The target is a germin-like protein from Pentapetalae.

Target sequence: MAEFPALNGQSVSYAVLQYPAGSVNPPHTHPRSAELLFLVDGSLEVGFVDTTNKLFTQKLQVGDLFVFPKGLIHYQYNSDAKNSAIAVSAFGSANAGTLSIPNTVFTTGIDDGILAKSFKTDVATIQAIKAGLAPKA

Starting minibinder: GRNYTFSYDPFNNEVTVRRDGIGFIYRPLGPVSIEEIVDTMVALVGDDSEEFRSELLAFARREIER

A model of the two together, with the target as the first chain:
């Protein structure tokens, strides 16, 4: 990398994602870049929500590409009960960022009363959601 | 490699190595060992030097293992 000056200042990254059987990459966003995902192994169900609150979903098989638009909430789900999946994603930023909705909403210290009003529910329900998300790591 | 930047996002279980404006990201969505994280990042970055591996292992033990 340092031997090739033409690469200085390039703003790209790529990620490897490993999805155990039955796992989900929960709803999240990448605020600074779109994501181009390529499925390498297994199968995935993917989706994103656009600014009109429409959900777009697709089932992917090996060799499929999918684009998650910049900043939109999206997810991936490995519905296979037995087999893992592997994807590679490219970003047009060295630091696209990842904001996970369950974690950012429920584990960052937003007041229970604010969350209860926001979700039109009670504090006990919010506390149960927070308890279920309590970290192991 | 002395220009690596390492980061860990505990909310997303996401390990990132950056060098020269390029990001190398590993996000396992299930339990993985520190050794698996290091081996994967060595392969992604393409740097099998003992210096890089040792620095990444030290980072992972400090930031991920707690």
């Amino acid at each position: 990398m340092a031997e090739f000056p033409a690469l200085n200042g390039q703003s790209v990254s790529y990620a490897v994602l490993q999805y155990p059987a039955g796992s989900v990459n929960p709803p999240h966003t990448h605020p600074r870049s779109a994501e181009l995902l390529f499925l390498v192994d297994g199968s995935l169900e993917v989706g994103f929500v656009d600014t009109t609150n429409k959900l777009f979903t697709q089932k992917l098989q090996v060799g499929d590409l999918f684009v998650f638009p910049k900043g939109l909430i999206h997810y991936q789900y490995n519905s296979d009960a037995k087999n893992s999946a592997i994807a590679v994603s490219a970003f047009g930023s060295a630091n696209a960022g990842t904001l996970s909705i369950p974690n950012t909403v429920f584990t960052t210290g937003i007041d229970d009363g604010i969350l209860a009003k926001s979700f039109k529910t009670d504090v006990a329900t919010i506390q149960a959601i927070k308890a279920g998300l309590a970290p192991k790591a | 490699g002395r220009n690596y930047t390492f980061s860990y996002d505990p909310f997303n279980n996401e390990v990132t190595v950056r060098r020269d404006g390029i990001g190398f990201i590993y996000r396992p969505l299930g339990p993985v060992s520190i050794e698996e994280i290091v081996d994967t990042m060595v392969a992604l970055v393409g740097d099998d030097s003992e210096e890089f591996r040792s620095e990444l292992l030290a980072f992972a033990r400090r930031e991920i293992e707690r």

All structures and binding effects here are computed predictions that experiments would have to confirm.

## Design 1: G21Q

G21Q left computed binding about the same. The binder's loop glycine had formed a backbone hydrogen bond with target V12. Glutamine kept it, touched target M1 and Q10, and hydrogen-bonded to S11, while binder R18 lost its bond to target A94. The starting sequence remained the working design.

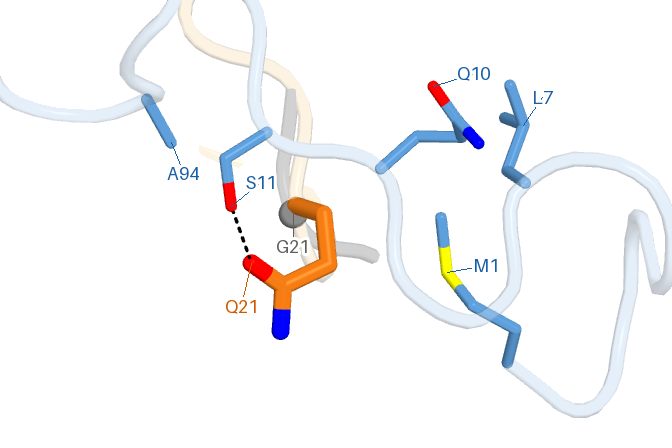
G21Q with target M1, L7, Q10, S11 and A94, showing the old side chain in gray, the new in orange and target residues in blue. Throughout, dashed lines are the polar contacts of just the one model drawn; the discussion ignores those that don't recur across predictions.

## Design 2: D9N/F11R

D9N/F11R ranked worse. Binder D9 had only grazed target T98, whereas F11 lay against target N103 and bonded to it through the backbone. The variant could not be placed reliably. Losing the aromatic ring may have mattered, but the substitutions were not separated.

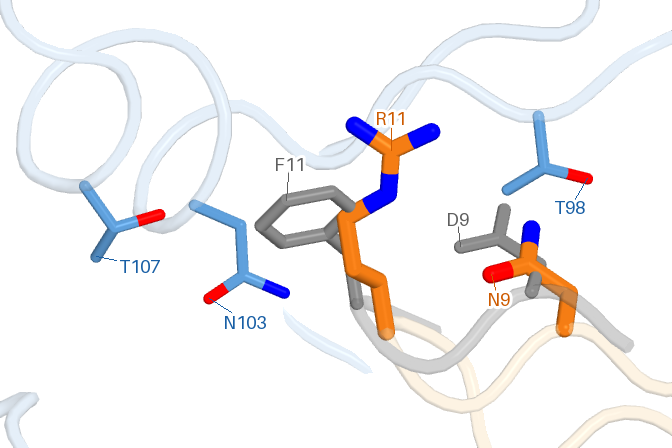
D9N/F11R with target T98, N103 and T107.

## Design 3: Y26S/L29D

With Y26S/L29D, computed binding fell sharply. Binder Y26, on the third strand, had hydrogen-bonded to target Q18, and L29, in the following loop, had rested against target Y19 and N25. No dependable complex emerged, plausibly because small polar side chains could not cover those surfaces.

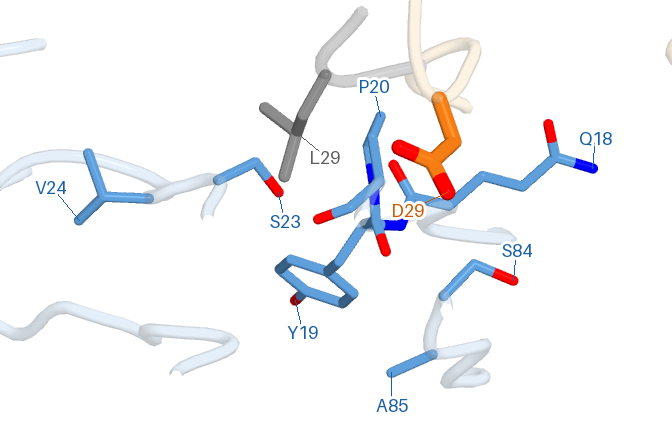
L29D, laid onto the earlier pose, with target Q18, Y19, P20, S23, V24, S84 and A85.

## Design 4: Y26F

Y26F outperformed the working design in silico. Removing the hydroxyl cost the hydrogen bond to target Q18, but the ring still touched that residue and now also met V16. Nonpolar contact apparently served better here than the polar bond. Y26F was carried forward.

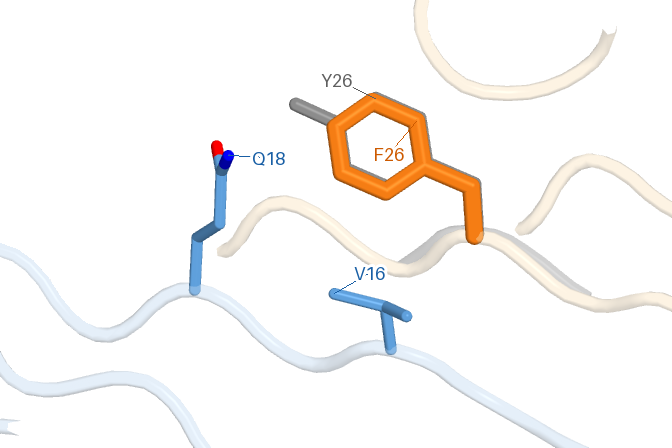
Y26F with target V16 and Q18.

## Design 5: F11W/R27K

The modelled interaction grew stronger with F11W/R27K. The larger ring at binder position 11 extended its contact from target N103 to S100 and P102. In the third strand, lysine retained arginine's backbone bonds to target V16 and Q18 and its contact with L17, but leaned on N25 instead of hydrogen-bonding to it. Broader aromatic coverage was a plausible cause, though neither substitution was tested alone. Both joined the working design.

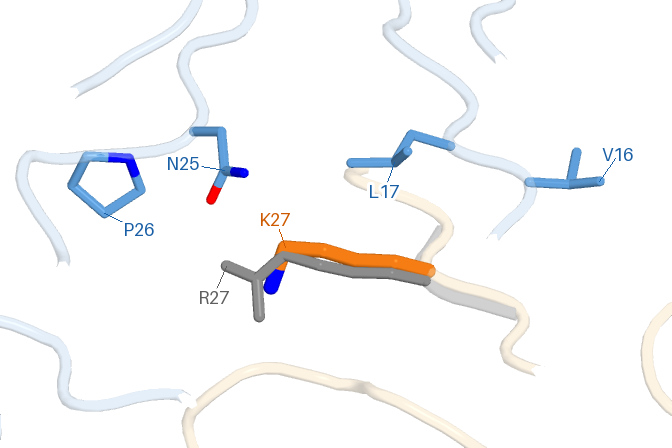
R27K with target V16, L17, N25 and P26.

## Design 6: G23L

G23L ranked far worse. Binder G23, in the third strand, had paired its backbone with target V12 and Y14. Leucine pressed against target S13 and A94, and the V12 bond disappeared, as did the bonds from binder R18 to target A94 and N95. This suggested little room for a side chain.

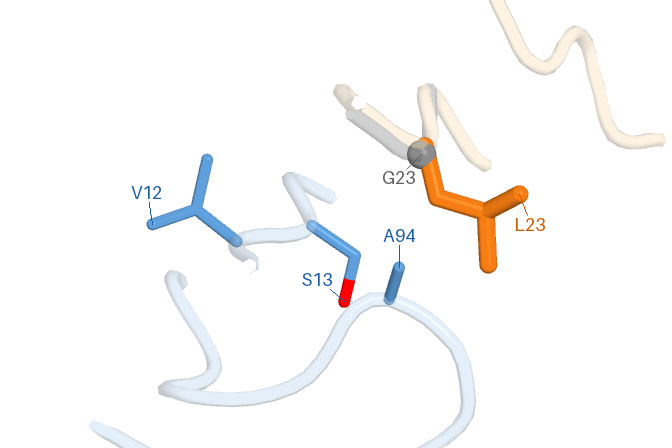
G23L with target V12, S13 and A94.

## Design 7: G23L/P28Q

G23L/P28Q also underperformed badly in silico, with no trustworthy binding arrangement. Binder P28 had made only slight contact with target Q18. Since G23L alone had caused a large drop, glutamine evidently offered no rescue.

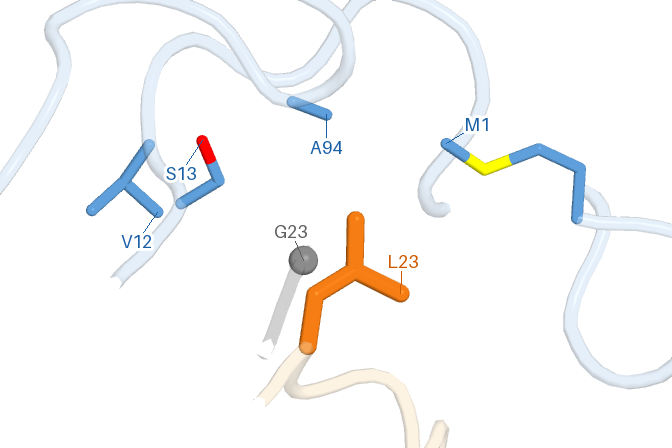
G23L with target M1, V12, S13 and A94.

## Design 8: F26Y/L29F

Computed binding went down with F26Y/L29F. Binder Y26 regained its hydrogen bond to target Q18, while F29 kept leucine's contacts and added target L17. Because this reversed the favorable Y26F substitution, the decline could not be pinned on F29.

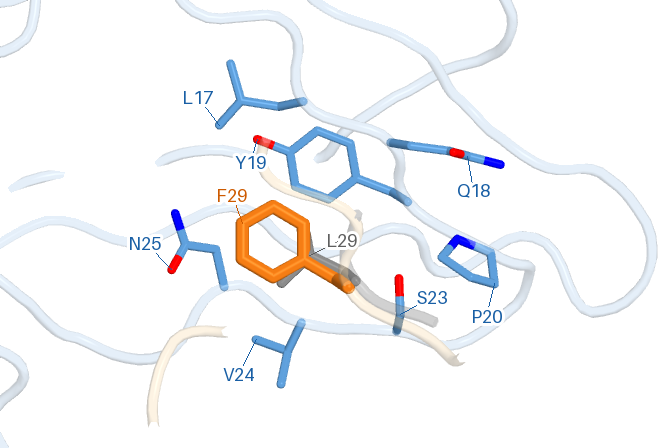
L29F with target L17, Q18, Y19, P20, S23, V24 and N25.

## Design 9: G23E

G23E made the modelled interaction much weaker. Glutamate met target A94 and kept the backbone bond to Y14, but binder positions 21 and 23 both lost their bonds to target V12, and binder R18 let go of target N95. With a charged and a nonpolar side chain faring similarly, crowding seemed the likelier explanation.

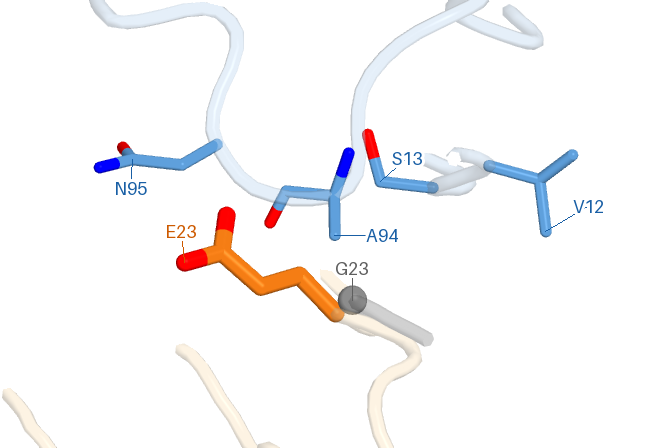
G23E with target V12, S13, A94 and N95.

## Design 10: V15I

V15I ranked about level with the working design and was not kept. Neither side chain at this position in the binder's second strand engaged the target consistently, so the extra carbon probably mattered little.

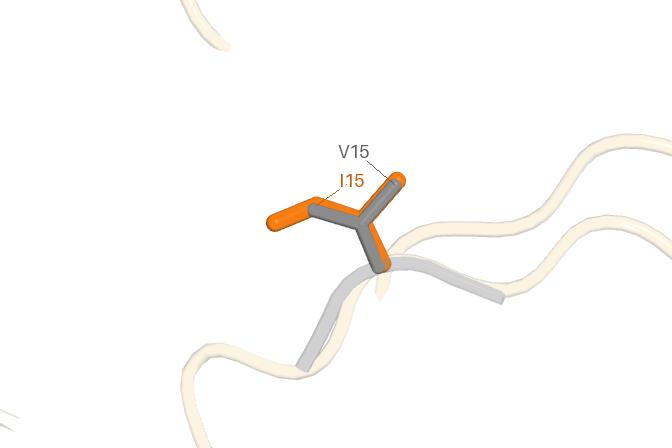
V15I, with no target residue near enough to be drawn.

## Design 11: L44M/E65F

L44M/E65F raised computed binding. In the binder's first helix, methionine preserved leucine's contacts with target Y14 and V16 and gained a hydrogen bond from its backbone to Y14. Binder position 65, in a loop, had no lasting target contact before or after. The flexible methionine may have fitted better, but an indirect effect of F65 could not be excluded. Both entered the working design.

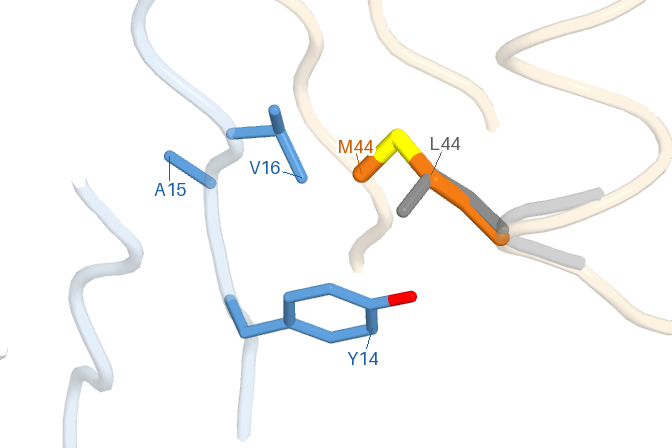
L44M with target Y14, A15 and V16.

## Design 12: G21M/E36T

G21M/E36T made no appreciable difference to the ranking. Methionine kept the backbone bond to target V12 and reached L7, Q10 and S11. Threonine, in the first helix, lost glutamate's bond to target Q18, and binder R18 lost its bonds to target A94 and N95. Gains and losses may have cancelled, and the working design stayed unchanged.

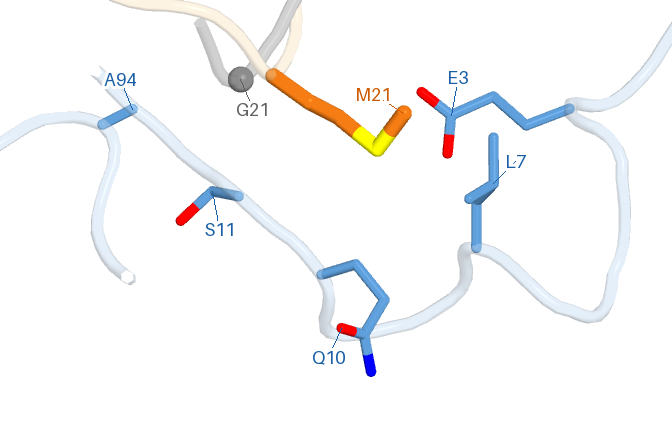
G21M with target E3, L7, Q10, S11 and A94.

## Design 13: W11A

W11A underperformed in silico. The binder's tryptophan had covered target P26, S100, P102 and N103, whereas alanine held none of them and the binder shifted. This supported an anchoring role for the ring, whose flat face suits proline surfaces.

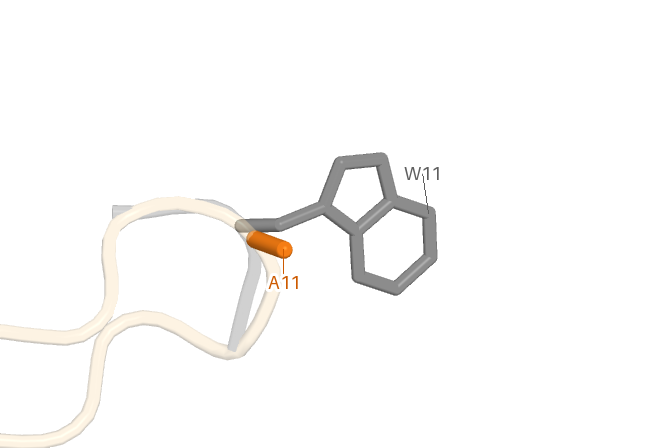
W11A, with the old binder laid onto the new pose and no target residue near enough to be drawn.

## Design 14: N12Y/L29H

Computed binding dropped steeply with N12Y/L29H. Binder N12, in the loop beside W11, had rested on target T98, and L29 on target Y19 and N25. The variant's placement was too uncertain to show whether tyrosine's bulk, histidine's polarity or both were responsible.

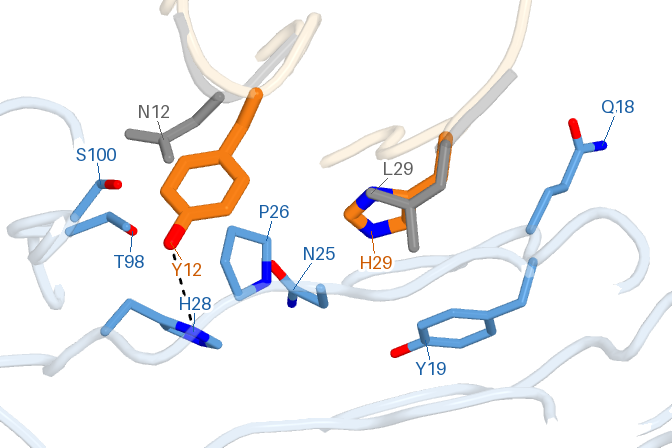
N12Y/L29H with target Q18, Y19, N25, P26, H28, T98 and S100.

## Design 15: L29F/M44Q

L29F/M44Q ranked far worse. Binder F29 again added target L17, and Q44 kept methionine's contacts while bonding to the backbone of target Y14. Elsewhere, binder E14 and K27 lost packing against target T98 and N25, respectively. These modest changes did not explain so large a fall, although placing a polar amide beside target V16 may have been costly.

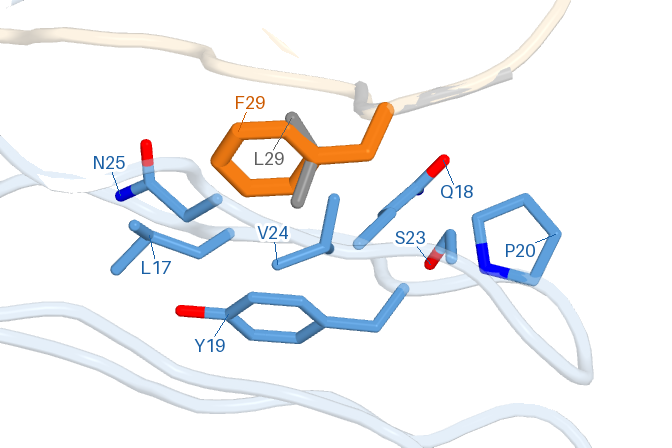
L29F with target L17, Q18, Y19, P20, S23, V24 and N25.

## Design 16: N12R

The modelled interaction weakened greatly with N12R. The binder adopted a different pose, in which arginine had no stable contact to replace asparagine's with target T98. Taken with the tyrosine variant, this hinted that the site preferred a compact residue.

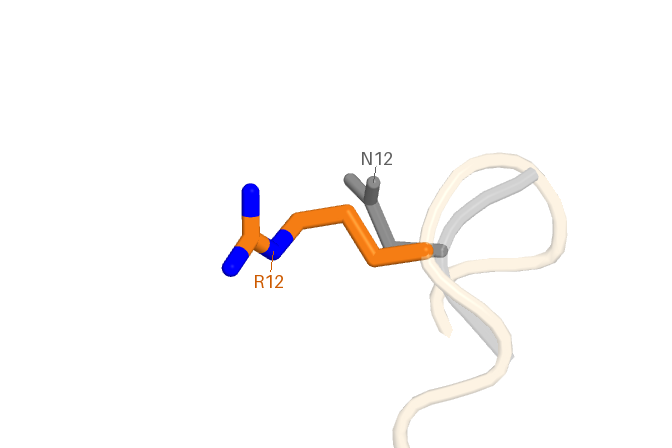
N12R, with the old binder laid onto the new pose and no target residue near enough to be drawn.

## Design 17: G21W/G23W

G21W/G23W lowered computed binding. Both tryptophans kept the glycines' backbone bonds, with W21 touching target L7 and V12, and W23 touching target S13, A94 and N95. However, binder R18 lost its bonds to target A94 and N95, and binder E14 its packing against target T98. Position 21 had tolerated other side chains, so W23 was the likelier cause, perhaps by crowding its neighbors even with strand pairing intact.

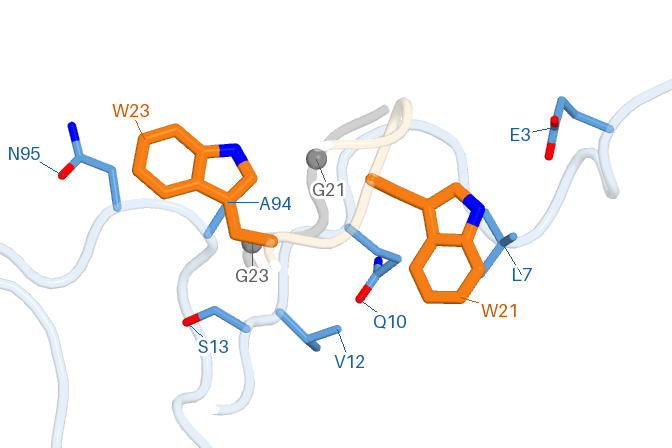
G21W/G23W with target E3, L7, Q10, V12, S13, A94 and N95.

## The final design and the target's preferences

Design 11 was the overall best, carrying F11W/Y26F/R27K/L44M/E65F. It ranked far better than the start, with a confidently predicted interface.

Final sequence: GRNYTFSYDPWNNEVTVRRDGIGFIFKPLGPVSIEEIVDTMVAMVGDDSEEFRSELLAFARREIFR

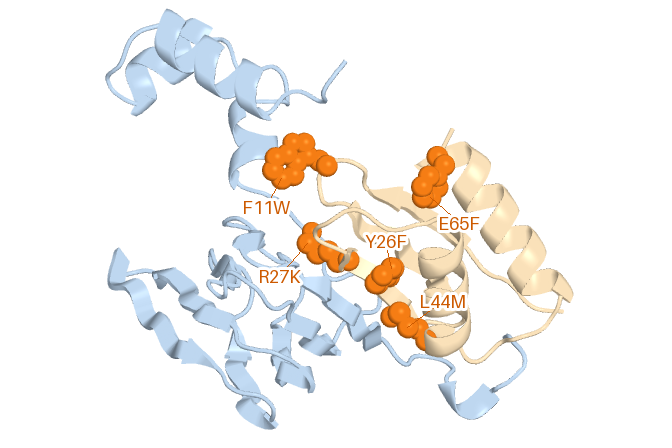
The final complex, with the target in pale blue, the binder in pale orange and side chains that differ from the start as orange spheres.

The predictions favor a binder that pairs edge to edge with the target's strand, using the backbones of binder positions 21, 23, 25, 27 and 29 to bond with target V12, Y14, V16 and Q18. Along this edge they favor glycine at 23, phenylalanine over tyrosine at 26, and retaining leucine at 29, although that leucine was never replaced alone. Lysine at 27 is compatible with the pairing.

Beside the strand, the models favor a large aromatic at binder position 11 against target P102 and N103, a compact asparagine at 12 against target T98, and a nonpolar residue such as methionine at 44 against target Y14 and V16. Binder E14 and R18 supply hydrogen bonds to target T98, A94 and N95, though neither was substituted. Binder positions 15 and 21 appear tolerant.

The predictions argue against adding bulk at binder position 23, removing the ring at 11 or placing a large residue at 12, and, less certainly, against polar residues at 29 or 44. Extra contacts alone did not ensure better computed binding, especially where they came at the expense of existing ones.